# Mutating a nanobody against a bacterial VapC45 protein

The target was a bacterial VapC45 PIN-like domain-containing protein.

Target sequence: MRILLDECAPRPLKRELADYEVCTVVEMGWSGKKNGELLRLMSQEGFTILLTTDQNLRYQQNLQQAGVAVIVLVATSNKLSDLLPLMPDACSVLDKVSPGEVIEVGGS

Starting nanobody, numbered sequentially rather than by an antibody scheme: EVQLVESGGGLVQAGESLRLSCAASGSISDLDMMGWYRQPPGKQREGVAAIYSERAVYYAESVKGRFAISKANAKNTVYLQMNSLRPEDTAVYYCKVKWSYTTYWGQGTQVTVSS

Predicted structure:
């Protein structure tokens, strides 16, 4: 399982995913890719999970075709201290989600 | 082995509400996921809502804000509260659960929303 950490999410979140292969959008050289291009690159490079804080995703049809599920961390802010408590819940669903799903973790 | 018991479907008018329920039974103690899919007339089955944990949920965009998925005090019972129903919500609704990466489906319950 390869996980892509979106550029809006703090890089230190990678430490909470030590059991998985995690890359950031920046590390892959994919900064600024939008719409279907990011999903196409994810599919080509074998990424099946996008971990993000962006709640305005509109990729659902493209997600299924790309074989990608999205996990959206929903916290009071995008600060690391507000996102870290959500990581146990996010990790617990990584191997349970289906392509095309956008799962919100935190829920307000 | 997981057995699923669905209830709560029926015929309603647009703007009304329905509550679907699904109880999973069998020898398992916990499920990895419980949720709802639907198959509208002449279309393929599509996801509606799912609970993976208390704080990890999925909603299809078309139902977000109108439908609410919840678990009852019993660990293996899931509900779908469907508010502000529209004719396009007409479908056979299926309960889905995952246990140890195995997927189980209910037999389905018809929901019909008249204009």
């Amino acid at each position: 399982m390869r996980i892509l950490l979106d550029e809006c999410a703090p890089r230190p979140l990678k430490r909470e995913l030590a059991d998985y292969e995690v890359c950031t959008v920046v590390e892959m050289g994919w900064s600024g890719k939008k719409n279907g291009e990011l999903l196409r690159l994810m599919s080509q490079e074998g990424f099946t999970i996008l971990l993000t804080t962006d709640q305005n995703l509109r990729y659902q049809q493209n997600l299924q075709q790309a074989g990608v599920a999205v996990i959206v961390l929903v916290a009071t802010s995008n600060k690391l201290s507000d996102l870290l408590p959500l990581m146990p819940d996010a990790c617990s669903v990584l191997d349970k989600v289906s392509p095309g799903e956008v799962i919100e973790v935190g829920g307000s | 082995e997981v057995q699923l018991v669905e209830s709560g479907g029926g015929l309603v008018q647009a703007g009304e509400s329905l509550r679907l329920s699904c109880a999973a039974s069998g020898s398992i103690s916990d499920l990895d996921m419980m949720g709802w899919y639907r198959q509208p007339p002449g279309k393929q089955r599509e996801g509606v809502a799912a609970i993976y944990s208390e704080r990890a949920v999925y909603y299809a965009e078309s139902v977000k804000g109108r439908f609410a998925i919840s678990k009852a005090n019993a660990k293996n019972t899931v509900y779908l509260q469907m508010n502000s129903l529209r004719p396009e919500d007409t479908a056979v609704y299926y309960c889905k659960v995952k246990w140890s990466y195995t997927t189980y489906w209910g037999q389905g319950t018809q929901v019909t929303v008249s204009s």

All structures and effects on binding described here were predicted by computation, not measured.

## 1. Mutant R55E

R55E reversed a charge in CDR2, where Arg55 formed a salt bridge with target Asp89 and hydrogen-bonded to the backbones of target Pro85 and Gly106. The mutation was computed to be strongly unfavorable. No reliable binding pose emerged, probably because glutamate put a negative charge beside the acidic Asp89.

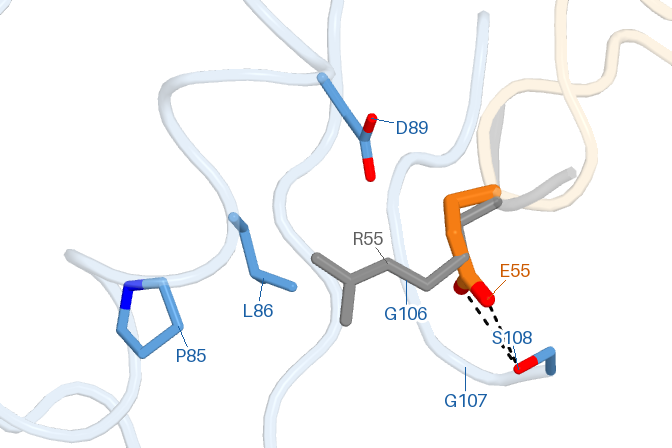
R55E, with the old side chain in gray, the new one in orange, and target residues including Pro85, Asp89 and Gly106 in blue. Dashes in these pictures mark polar contacts in a single prediction; the discussion ignores those that don't recur across predictions.

## 2. Mutant A56V

A56V enlarged a CDR2 alanine that grazed target Val93, Ile103, Glu104 and Val105. The calculation strongly disfavored it. The complex could not be modelled with confidence, suggesting that there was too little room here for a branched side chain.

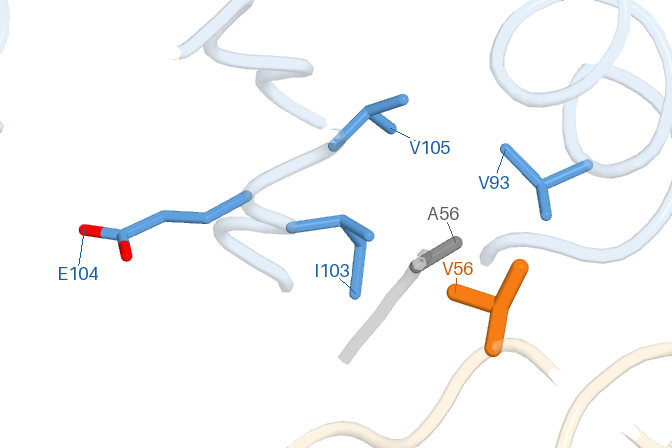
A56V beside target Val93, Ile103, Glu104 and Val105.

## 3. Mutant Y52I

Y52I replaced a CDR2 tyrosine that lay against target Val93, Lys96, Val97 and Ile103 and hydrogen-bonded to target Glu101. It was heavily disfavored by the calculation, and the nanobody's placement became uncertain. Isoleucine lacks the ring and hydroxyl, whose contacts this particular parent sequence may have needed.

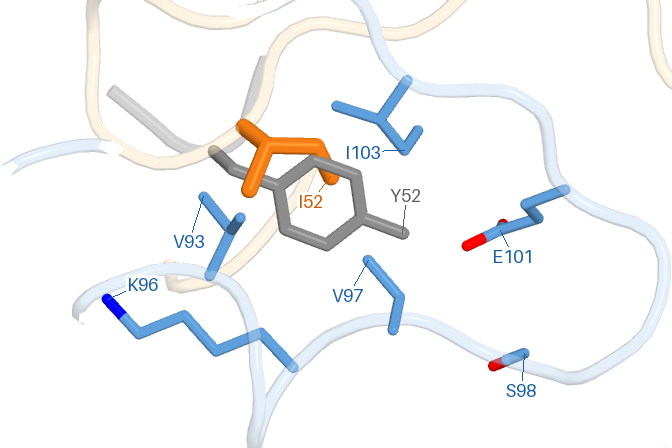
Y52I among target Val93, Lys96, Val97, Glu101 and Ile103.

## 4. Mutant D32E, V57Y, Y58F, K98V

D32E, V57Y, Y58F and K98V spanned all three CDRs. Asp32 had formed a salt bridge with target Lys96, whose backbone accepted a hydrogen bond from binder Lys98. Val57 had shared a backbone hydrogen bond with target Glu104, and Tyr58 had rested on target Glu101.

The set was computed to be highly unfavorable and gave no dependable pose. Valine could not have kept the hydrogen bond of the Lys98 side chain, but no single mutation could be blamed.

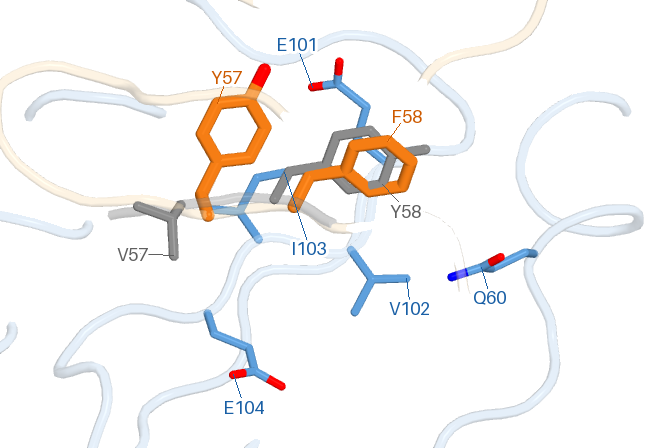
V57Y and Y58F laid onto the parent's pose, near target Gln60 and Glu101 through Glu104.

## 5. Mutant Y52R

Y52R put arginine in place of the tyrosine that contacted target Val93, Lys96, Val97, Glu101 and Ile103. The calculation disfavored it by a wide margin and found no convincing complex. A charged group was probably ill suited to this largely hydrophobic patch, despite the nearby glutamate.

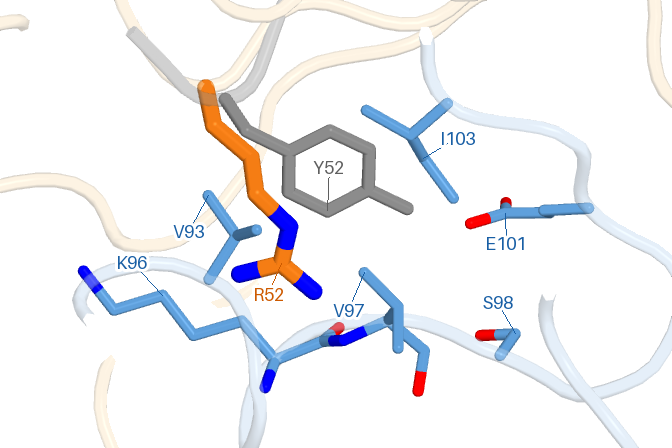
Y52R overlaid on the parent's pose, with target Val93, Lys96, Glu101 and Ile103.

## 6. Mutant S53T, R55W, Y58Q, Y101W

This mutant combined S53T, R55W, Y58Q and Y101W. Ser53 had brushed target Asp89, the salt-bridge partner of binder Arg55. Tyr58 had contacted target Glu101, and Tyr101 in CDR3 had hydrogen-bonded to target Asp95.

Together they were computed to be very unfavorable, leaving the binding mode unresolved. Loss of the Arg55 salt bridge was one plausible cause, though the other mutations may have contributed.

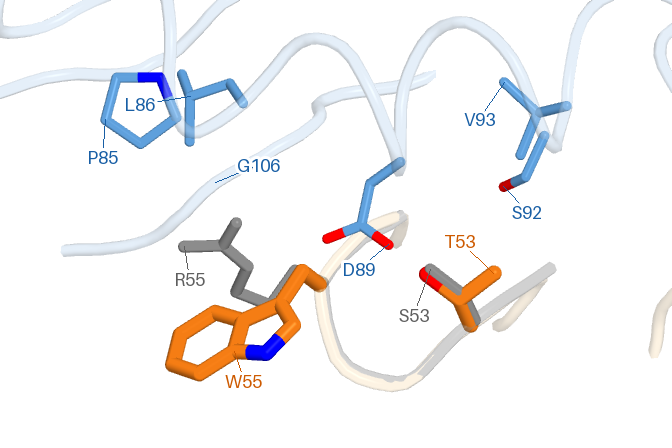
R55W and S53T near target Pro85, Asp89, Ser92 and Gly106.

## 7. Mutant L31F, Y52I, V57K, Y58F

L31F changed a CDR1 residue with no consistent target contact, while Y52I, V57K and Y58F changed CDR2. Tyr52 had covered the patch around target Val93, both tyrosines had contacted target Glu101, and Val57 had paired with the backbone of target Glu104. The combination was strongly favored by the calculation and became the parent sequence.

Ile52 sat against target Val93, Lys96 and Ile103, Lys57 kept the backbone bond, and Phe58 lay on target Val102 and Ile103. Binder Met33 gained contacts with target Glu101 and Ile103, and the binder's own Lys96 formed a salt bridge with that glutamate. The Asp32 salt bridge and the hydrogen bonds from Tyr52 and Tyr101 were lost.

Better hydrophobic packing and a charged partner for target Glu101 may have outweighed those losses. Y52I had been disfavored alone, so its effect evidently depended on the accompanying mutations.

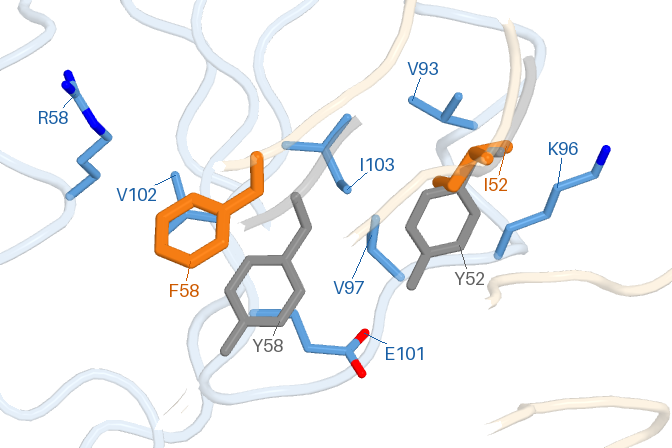
Y52I and Y58F with target Val93, Lys96, Glu101, Val102 and Ile103.

## 8. Mutant I52M, K57T, F58G, K98R

I52M, K57T and F58G altered the CDR2 residues lying against target Val93, Lys96 and Val102 through Glu104. K98R replaced a lysine that now bonded to target Ser98 and Glu101 as well as the target Lys96 backbone. The mutant was computed to be unfavorable.

Thr57 and Arg98 preserved the earlier bonds, and Met52 additionally reached target Val97. However, Gly58 only skimmed target Val102 and Ile103, and binder Met33 and Lys96 lost their new contacts. Removing the phenyl ring may have loosened this region, although that mutation was not isolated.

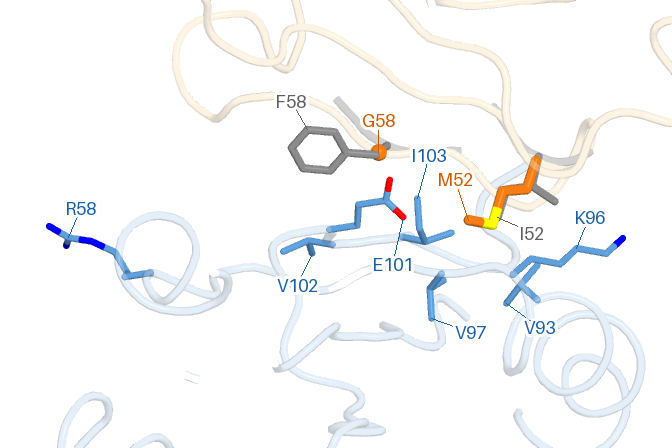
I52M and F58G with target Val93, Val97, Val102 and Ile103.

## 9. Mutant D32E, M33Y, R55K, K57L

D32E and M33Y changed the CDR1 residues touching target Lys96, Glu101 and Ile103. R55K replaced the partner of target Asp89, and K57L the residue paired with the backbone of target Glu104. The calculation strongly disfavored the set and yielded no trustworthy pose. Crowding by tyrosine or the shorter reach of lysine could have been responsible, but the effects were inseparable.

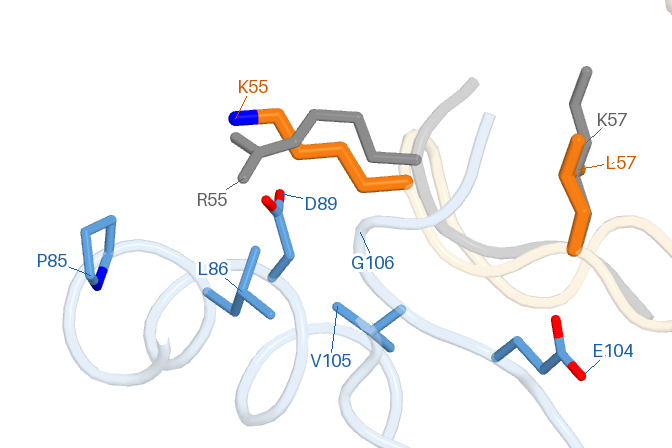
R55K and K57L placed on the parent's pose, near target Asp89, Glu104 and Gly106.

## 10. Mutant K57H

K57H exchanged the side chain of a residue whose backbone hydrogen-bonded to that of target Glu104. It was computed to be highly unfavorable, with no well-defined complex. The contacts did not explain this, since histidine can make the same backbone bond.

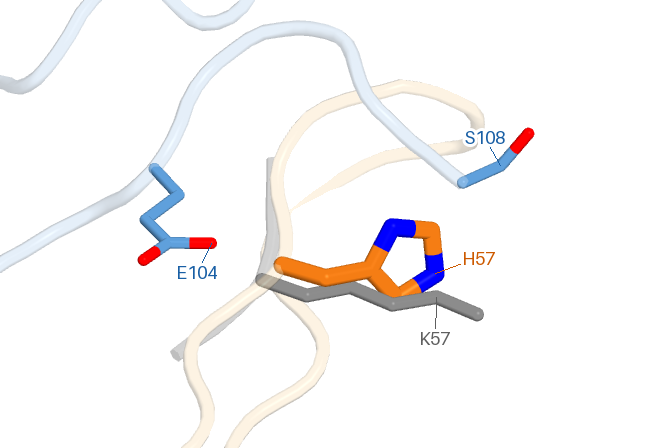
K57H near target Glu104 and Ser108.

## 11. Mutant I52R

I52R introduced a charge where isoleucine had nestled against target Val93, Lys96 and Ile103. The calculation heavily disfavored it, and the pose was again uncertain. As with Y52R, arginine probably fitted poorly between nonpolar side chains and a positively charged lysine.

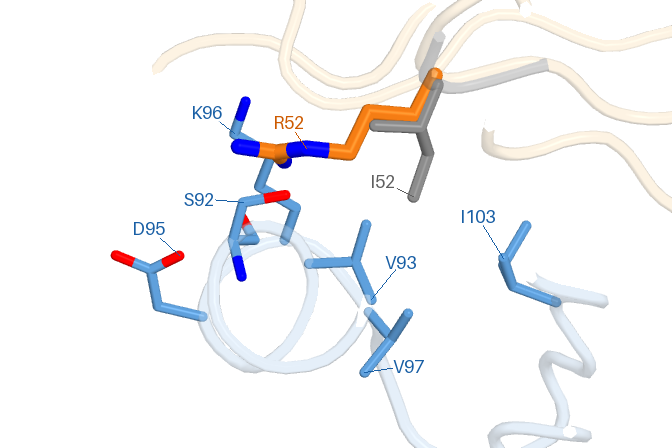
I52R superimposed on the parent's pose, with target Val93, Lys96 and Ile103.

## 12. Mutant M34Y

M34Y replaced a CDR1 methionine that made no lasting contact with the target. The mutation was computed to be favorable and joined the parent sequence. Tyr34 made no steady contact either, but binder Tyr101 gained a hydrogen bond to the backbone of target Asp95. The larger residue may have acted indirectly, by adjusting how the loops sat.

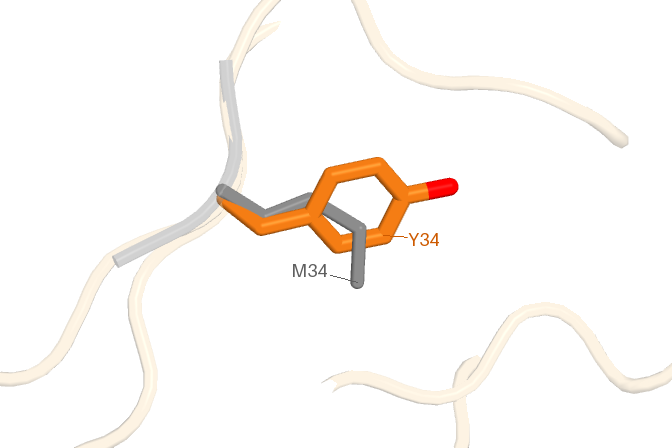
M34Y, with no target residue close enough to be drawn.

## 13. Mutant M33A

M33A shortened a CDR1 side chain that lay across target Val97, Glu101 and Ile103. This was strongly disfavored by the calculation, which could no longer place the nanobody reliably. Alanine probably left a gap where the long, flexible methionine had fitted the surface.

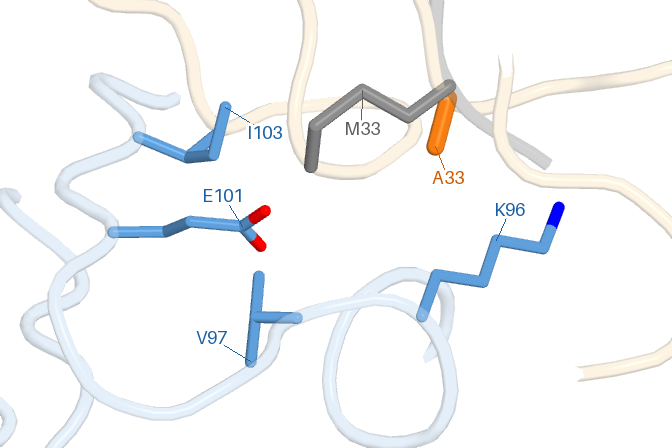
M33A laid onto the parent's pose, beside target Val97, Glu101 and Ile103.

## 14. Mutant K98T

K98T removed the CDR3 lysine that formed a salt bridge with target Glu101 and hydrogen bonds with target Ser98 and the target Lys96 backbone. It was computed to be very unfavorable, and no credible pose remained. Threonine presumably lacked the length and charge to serve these partners.

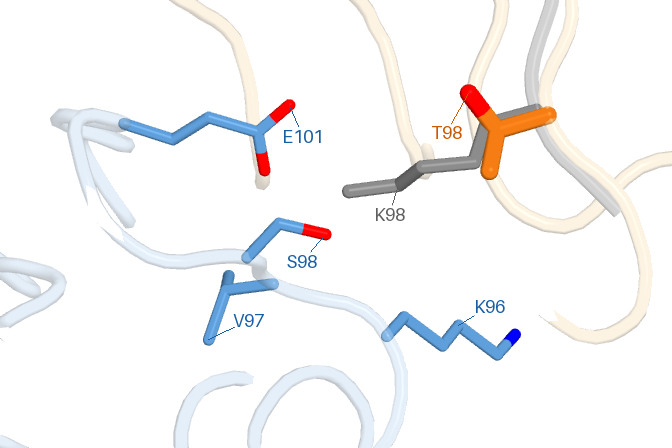
K98T with target Lys96, Val97, Ser98 and Glu101.

## 15. Mutant D32S

D32S neutralized a CDR1 aspartate that rested against target Lys96. The calculation disfavored it by a large margin. Ser32 still touched that lysine, but binder Tyr101 lost its hydrogen bond to target Asp95. Aspartate may have supplied electrostatic attraction even without a salt bridge, though the contacts only partly explained so large an effect.

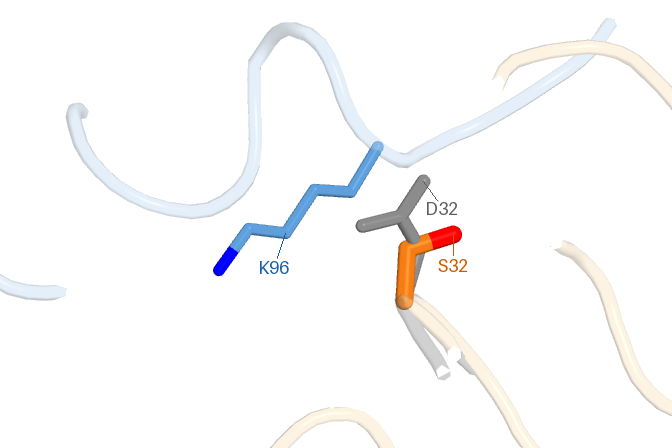
D32S beside target Lys96.

## 16. Mutant I52L, R55W, F58M, Y101F

I52L and F58M changed the residues packed against target Val93, Lys96, Val102 and Ile103. R55W and Y101F replaced the partners of target Asp89 and Asp95, respectively. The mutant was computed to be strongly unfavorable and had no reliable binding mode. Neither the Arg55 salt bridge nor a bond from the Tyr101 hydroxyl could have survived, which may have contributed.

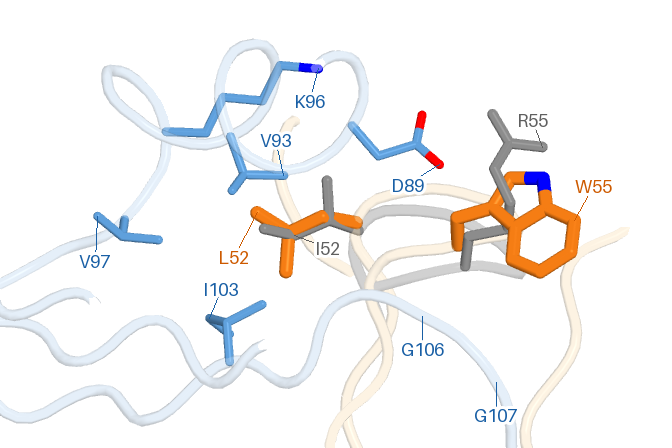
I52L and R55W near target Asp89, Val93, Ile103 and Gly106.

## 17. Mutant T103N

T103N altered a CDR3 threonine with no persistent target contact. It was favored by the calculation and was carried forward. Asn103 likewise made no regular contact, so the interface offered no explanation for the gain.

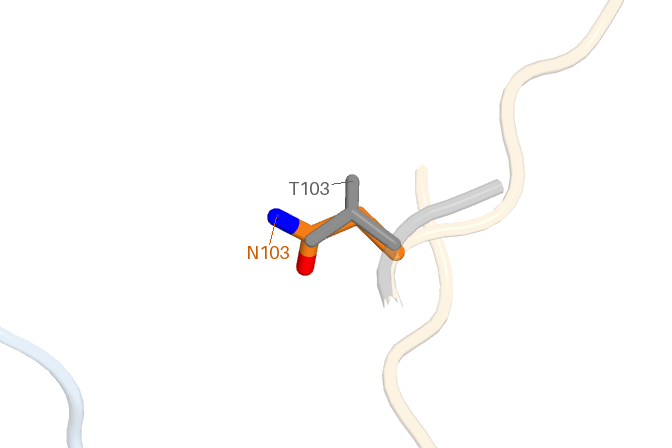
T103N, with no target residue near enough to be shown.

## The final design

The best design was mutant 17, carrying L31F, M34Y, Y52I, V57K, Y58F and T103N. It was strongly favored over the starting nanobody, and its interface was predicted with confidence.

Final sequence: EVQLVESGGGLVQAGESLRLSCAASGSISDFDMYGWYRQPPGKQREGVAAIISERAKFYAESVKGRFAISKANAKNTVYLQMNSLRPEDTAVYYCKVKWSYTNYWGQGTQVTVSS

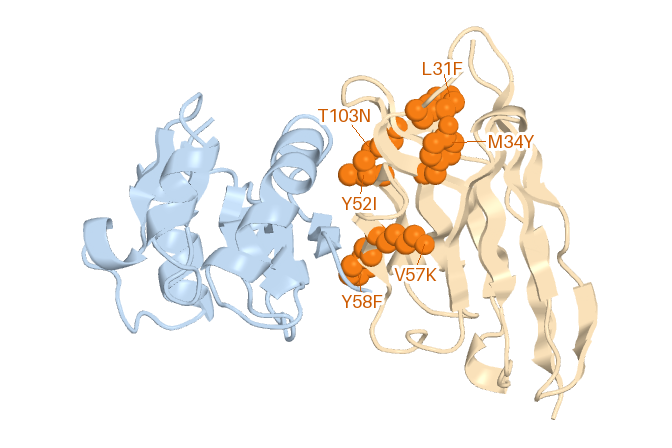
The whole final complex, with the target in pale blue, the binder in pale orange and the mutated side chains as orange spheres.

## What this target wants from a binder

The predictions favored a hydrophobic center, with binder Met33 and Ile52 covering target Val93, Val97 and Ile103, and Phe58 resting on target Gln60 and Val102. Ile52 and Phe58 were favored as part of a set with Phe31 and Lys57. Alongside them, the backbones of binder residues 55 and 57 paired with target Gly106 and Glu104.

Around this center, the favored designs met target acids with basic binder residues: Arg55 for Asp89, framework Lys64 for Glu104, and Lys96 and Lys98 for Glu101. They also kept the acidic Asp32 beside target Lys96 and Tyr101 hydrogen-bonded to target Asp95. Binder Tyr34 and Asn103 improved predicted binding without steady target contact.

The single mutants argued against arginine at binder position 52, glutamate at 55, valine for the small Ala56, histidine at 57, serine for Asp32, and shortening Met33 or Lys98. Overall, the calculation favored close nonpolar packing ringed by complementary charges, with the choice at position 52 depending on the residues around it.